Side-chain edits in a minibinder for a DauR-like HTH domain

A phenylalanine projects from a helix of the target, the transcriptional regulator DauR-like HTH domain-containing protein from Actinomycetota. A 94-residue minibinder surrounds it with a helix, several strands and a loop.

Target sequence: MRYCKNVTSYNHPLLKTLVPFAEAIGARLLLPNEVTETDFPLFWNDEIVGGLRRPDLNQALDHLLQTAEQEIGTSRENMSRLEKQRAVTLLNEWGAFTLRKSVEDVAEALSVSRFTIYNYLEHAEQN

Starting binder sequence: SLELVLKFDSDASNDELKEALDEMIEFLDDNDFKFVFFVIESGEPELDDNGDIDFTGENYDKITNTFRKGDATVYIIVEKDEDGDVTITFRLEQ

A model of the two together, with the target as the first chain:
């Protein structure tokens, strides 16, 4: 996307600090005038300075899976055994398994059992 | 403590074993248990061509998958005996 792709410049230091976190989990970082009652407000010195709009749970995890596909160079449907282990390692490093239902969703995306995902996670953390 | 023990003879398919384990893990996930450990006590389980654990294989004796919620701990224990029978134990301790 050229310069029309929703590029938001964040002037407040708290918002700038949170950009990598919001991008990692697929949440939208909001300017103060975008925050609604369903969003999580961000305060600095008792003033609202922005907010976080919750990720669609499916979008957040799917974003991480797409990033893993790009890093590995193979689509989730075509990954070998070793590439699936690599994908789980990347997802674990990126915090994917802190998301609710993440093990179930990754197991489905990689077409392996949940028990196998736990085996992969154990190998990822020992390294 | 509470235990559920499922016994599978040597003729059980890997799909039957996987389904039982998936149901146990789904129950834990639905009840907000968190993964803690996955330990292979002996050997290393074989993987099939798709990268799934093949529980019908011969290269493991015992695998323990551990979950916690508050003071409650659940162990899912997969054990293979010398006759090829597999026992899956769901053990809840508080």
């Amino acid at each position: 996307m050229r310069y029309c792709k929703n590029v938001t410049s964040y002037n407040h230091p708290l918002l700038k600090t949170l950009v990598p976190f919001a991008e990692a989990i697929g949440a939208r970082l909001l300017l103060p005038n975008e925050v609604t009652e369903t969003d999580f407000p961000l305060f600095w010195n008792d003033e609202i300075v922005g907010g976080l709009r919750r990720p669609d749970l499916n979008q957040a995890l799917d974003h991480l899976l797409q990033t893993a596909e790009q890093e590995i160079g193979t689509s989730r449907e075509n990954m070998s055994r070793l590439e699936k282990q690599r994908a789980v390692t990347l997802l674990n490093e990126w915090g994917a398994f802190t998301l609710r239902k993440s093990v179930e969703d990754v197991a489905e995306a990689l077409s392996v059992s949940r028990f196998t995902i736990y085996n992969y996670l154990e190998h990822a953390e020992q390294n | 403590s509470l235990e559920l023990v499922l016994k599978f003879d040597s003729d059980a398919s890997n799909d039957e074993l996987k389904e039982a384990l998936d149901e146990m893990i789904e129950f834990l996930d639905d009840n907000d248990f968190k993964f803690v450990f996955f330990v292979i006590e002996s050997g290393e389980p074989e993987l099939d061509d798709n990268g799934d654990i093949d529980f019908t294989g011969e290269n493991y004796d015992k695998i323990t998958n551990t979950f916690r919620k508050g003071d409650a701990t659940v162990y899912i224990i997969v054990e293979k005996d010398e006759d090829g029978d597999v026992t899956i134990t769901f053990r809840l301790e508080q």

That phenylalanine is F115, with the target's R114 and Y118 nearby. All structures and binding changes here are computed predictions, not laboratory measurements. Each candidate is made from and compared with the current lead, the best design so far.

Does the I53->S and F55->L candidate enhance binding to the target? Yes, it enhances predicted binding. Both loop positions still touch target F115. Serine gives up isoleucine's packing against target T116 and N119 but adds a side-chain hydrogen bond to T116. Neither edit can be credited alone, and both carry forward.

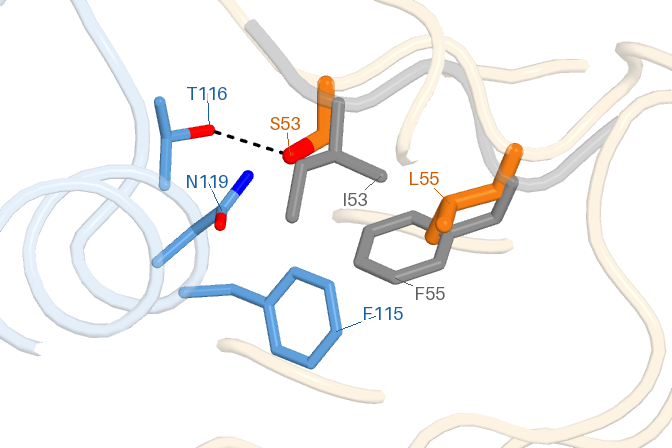
I53->S and F55->L near target F115, T116 and N119, with old side chains gray, new ones orange and target residues blue. Only one of the repeated predictions is pictured each time, with dashes for its possible hydrogen bonds; the text follows the consensus of the predictions, so the two can differ.

How does binding shift, if at all, with D22->E and F35->L? It shifts downward in the prediction. The longer helix acid keeps the salt bridge to target R114, and the strand leucine still meets target Y118. With these contacts preserved, the cause is unclear. The pair is dropped.

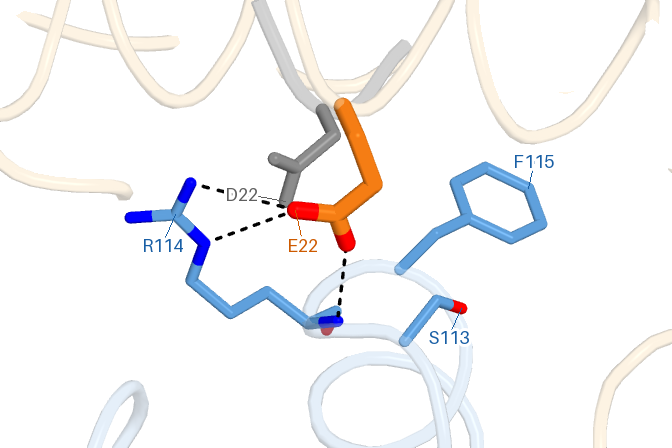
D22->E beside target S113, R114 and F115.

Would L21->E and F38->L leave the binder binding any differently from the current lead? Yes, far more weakly by prediction, with no reliable bound arrangement. In the lead, helix residue L21 touches target F115, while strand residue F38 spans target F115, Y118, N119 and E122. Burying a charge, removing a broad ring or both could be responsible.

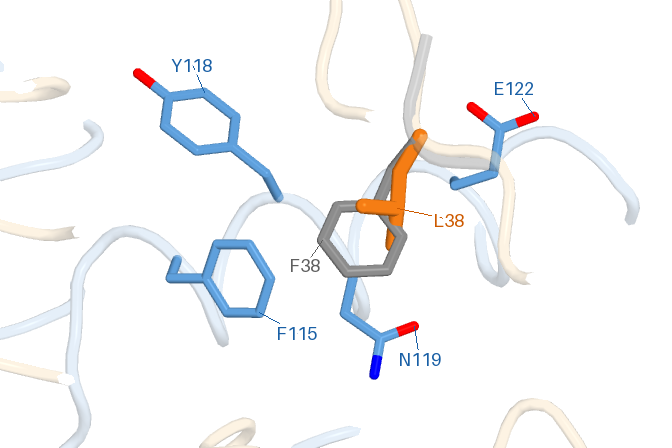
F38->L laid onto the earlier design's pose, with target F115, Y118, N119 and E122.

In what direction, if any, would V36->K and F38->Y move binding? Sharply downward, as modelled, and the binder's placement becomes uncertain. V36 only grazes target E122, whereas F38 sits among several target side chains. An added hydroxyl may fit poorly there, but the lysine could also be at fault.

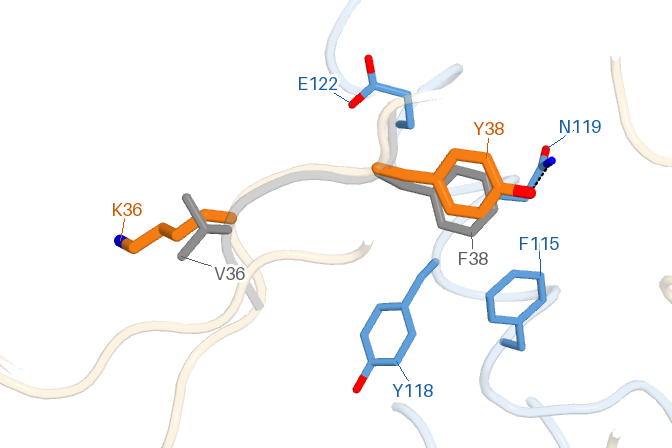
V36->K and F38->Y near target F115, Y118, N119 and E122.

Do F38->W and L47->M make the binder bind better? No, it is predicted to bind worse. The loop methionine reaches beyond target R81 to T116 and N119. Tryptophan keeps phenylalanine's neighbours but loses the backbone hydrogen bond to target E122, perhaps because its bulk displaces the strand.

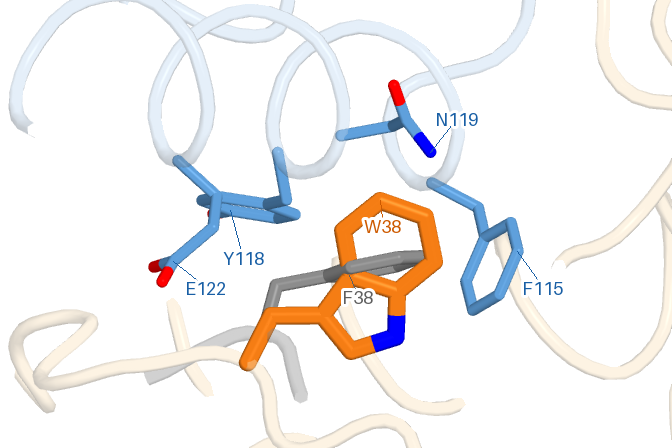
F38->W against target F115, Y118, N119 and E122.

Does the I25->Y and E26->D candidate enhance binding? Yes, predicted binding improves greatly, and this becomes the current lead. Tyrosine meets the same target residues as isoleucine, R114, F115 and Y118, and its ring probably fills that space better. Next along the helix, D26 forms a salt bridge with target R114, which E26 hardly reached, despite lying near the like-charged target E104.

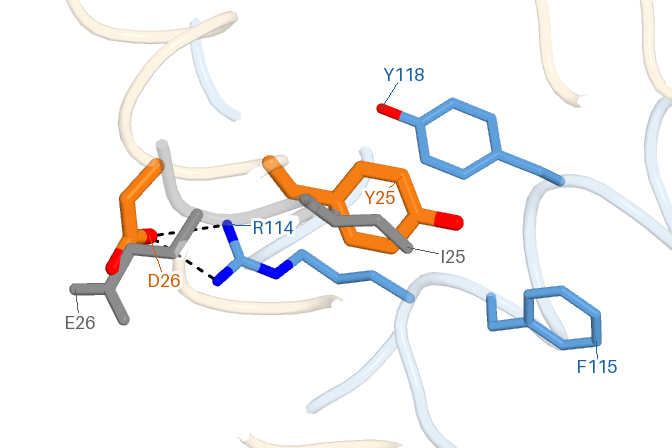
I25->Y and E26->D beside target R114, F115 and Y118.

How does binding shift, if at all, with S53->I? Predicted binding shifts upward, and the edit is kept. The restored isoleucine trades serine's side-chain hydrogen bond to target T116 for contact with target N119, retaining the backbone bond to T116. Nonpolar bulk seems more useful here, which suggests that F55->L drove the earlier paired gain.

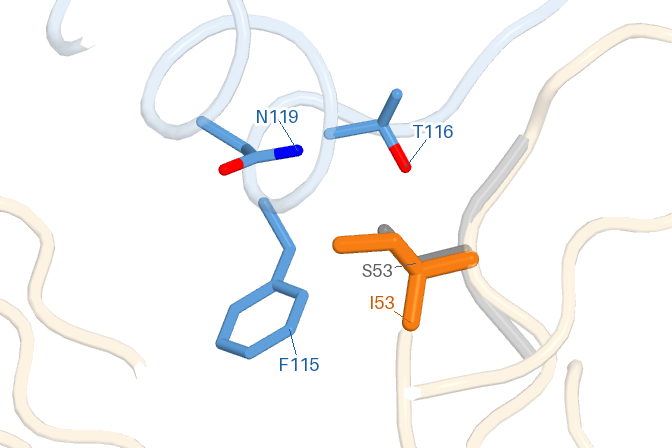
S53->I beside target F115, T116 and N119.

Would Y25->L leave the binder binding any differently? Yes, it is expected to bind far more weakly. Leucine still touches target R114 and Y118 but loses F115. This lone edit supports the idea that tyrosine's ring matters by spanning all three, and Y25 stays.

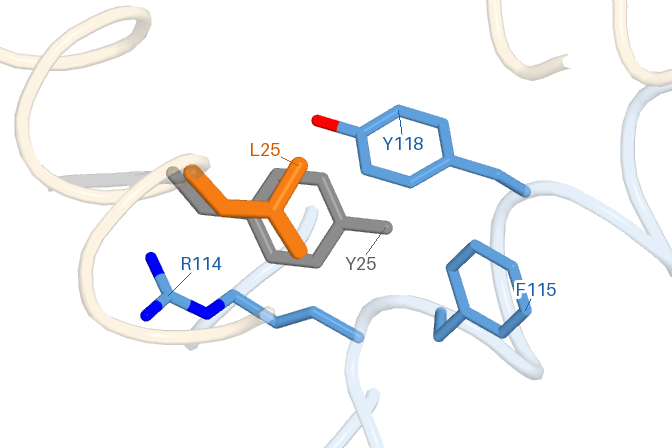
Y25->L against target R114, F115 and Y118.

In what direction, if any, would G51->E and I63->W move binding? Steeply downward in the prediction. Glutamate lies against target R81, but glycine's backbone hydrogen bond to target Y120 disappears. On the strand, tryptophan touches target F115 as isoleucine did. A distorted loop or crowding around F115 could explain the loss.

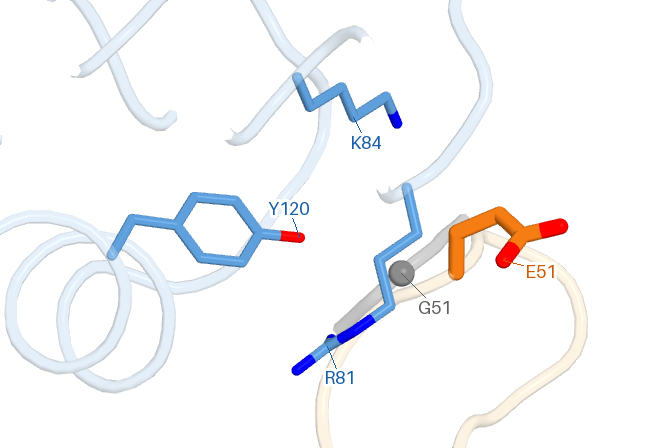
G51->E near target R81, K84 and Y120.

Do F35->G and I53->T make the binder bind better? No, modelled binding is worse. Glycine removes a ring that covers target Y118, L121, E122 and E125, leaving only a faint touch on Y118. Threonine adds a hydrogen bond to target T116 but loses N119. Both edits surrender packing, so either may contribute.

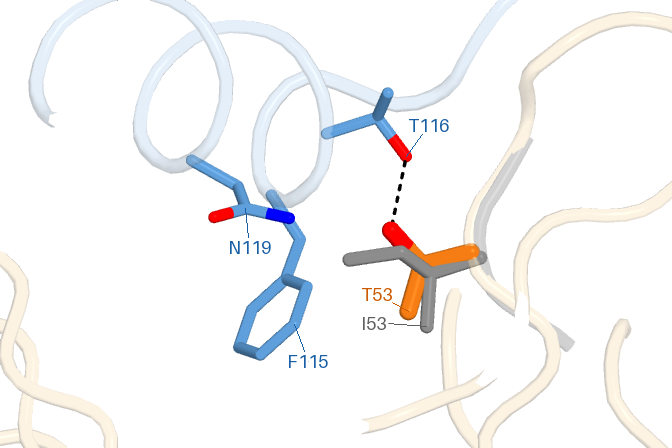
I53->T beside target F115, T116 and N119.

Does the Y25->H and N50->H candidate enhance binding? No, it reduces predicted binding. H25 keeps target F115 and Y118 but no longer reaches R114, while loop residue H50 preserves the backbone hydrogen bond to target K84. The smaller ring at position 25 is the likelier cause, though it is not tested alone.

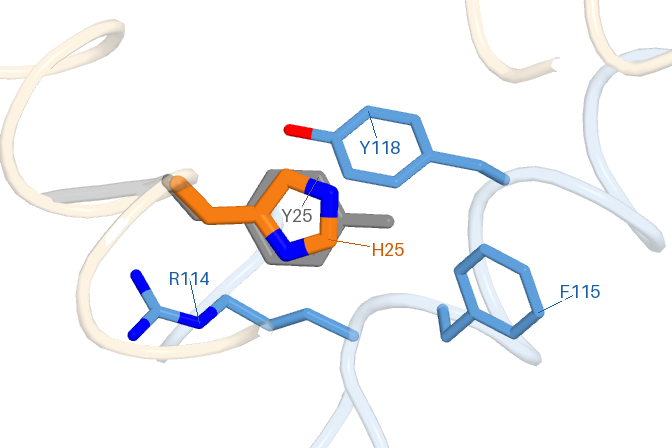
Y25->H against target R114, F115 and Y118.

How does binding shift, if at all, with L21->Y and D22->W? It shifts far downward by prediction, and no dependable complex emerges. Tryptophan cannot reproduce D22's salt bridge to target R114, and tyrosine may be too large for L21's place against target F115.

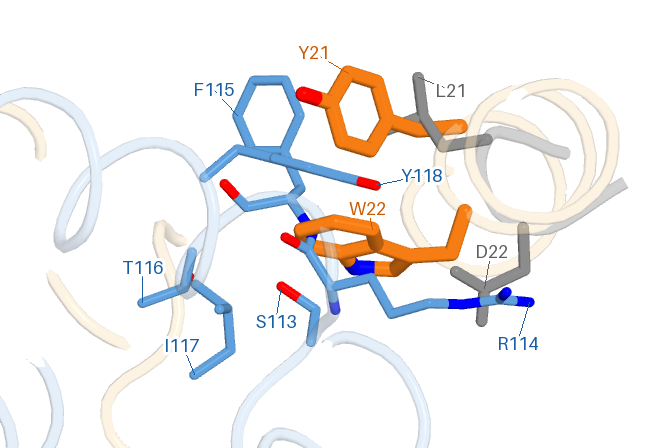
L21->Y and D22->W laid onto the earlier design's pose, with target S113 through Y118.

Would F38->M leave the binder binding any differently? Yes, far more weakly, as computed. Methionine retains contact with target F115, Y118, N119 and E122, including the backbone hydrogen bond, so its contacts alone do not explain the fall. A flexible chain may be a poor substitute for a flat, rigid ring.

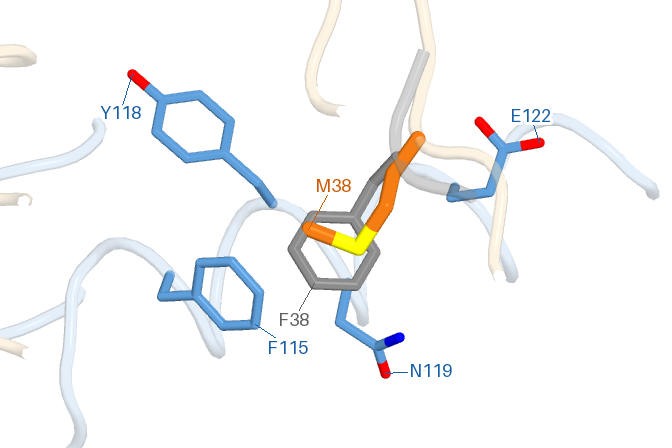
F38->M against target F115, Y118, N119 and E122.

In what direction, if any, would L47->W move binding? Upward in the prediction, making this the current lead. Leucine touches only target R81, whereas tryptophan also reaches target N119 and Y120. Its broad ring plausibly lets the loop bridge two target helices.

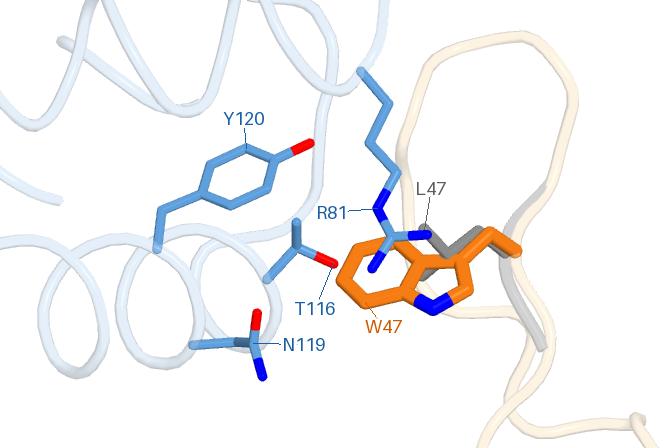
L47->W near target R81, T116, N119 and Y120.

Does F37->W make the binder bind better? No, predicted binding stays about the same. Although it adjoins binder F38, this strand position only brushes target E122 with either ring, so extra bulk apparently has little to engage. F37 stays.

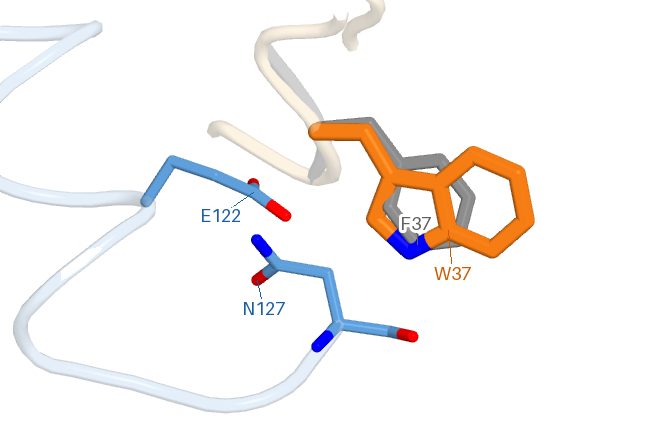
F37->W near target E122 and N127.

Does the G51->N and F67->M candidate enhance binding? No, it greatly reduces predicted binding. Asparagine keeps the backbone bond to target Y120, touches R81 and hydrogen-bonds to the M79 backbone, while binder W47 loses target N119. Methionine still meets target Y118, but without an aromatic ring. Either a disturbed loop or poorer strand packing could outweigh the added contacts.

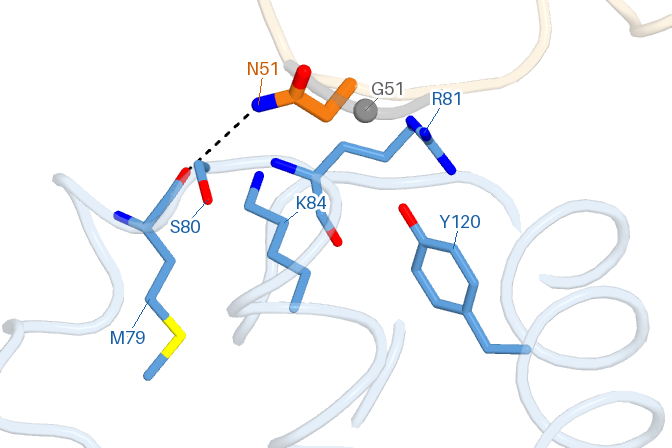
G51->N near target M79, R81, K84 and Y120.

How does binding shift, if at all, with D30->A? It is not predicted to shift appreciably. Alanine removes a salt bridge from the binder's helix to target K101 and makes no lasting contact of its own. That peripheral charge pair probably contributes little, and the current lead stands.

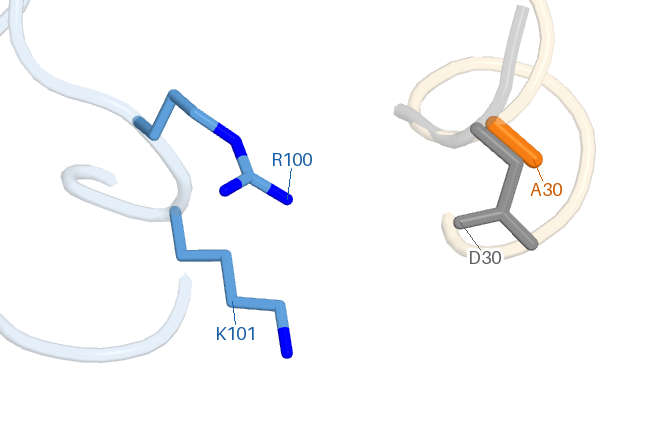
D30->A near target R100 and K101.

The best design overall carries I25->Y, E26->D, L47->W and F55->L, with I53 restored. It has a confidently modelled interface and is predicted to bind far better than the start.

Final binder sequence: SLELVLKFDSDASNDELKEALDEMYDFLDDNDFKFVFFVIESGEPEWDDNGDIDLTGENYDKITNTFRKGDATVYIIVEKDEDGDVTITFRLEQ

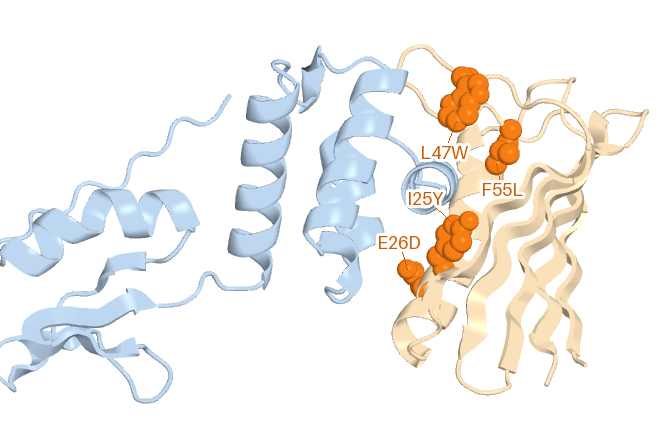
The whole final complex, with the target pale blue, the binder pale orange and side chains that differ from the start as orange spheres.

For this target, the predictions favor a close-fitting nonpolar surface around its F115 and Y118. On the binder, that means tyrosine at 25, phenylalanine at 38 and isoleucine at 53, with tryptophan at 47 reaching toward target R81 and Y120. Paired edits give less direct support for leucines at 21 and 55, phenylalanines at 35 and 67, glycine at 51, and aspartates at 22 and 26 facing target R114. Binder positions 30 and 37 appear more tolerant. The predictions favor avoiding any replacement of F38 or a smaller side chain at 25 and, less certainly, a side chain at 51, charge at 21, or extra bulk at 21, 22 and 63.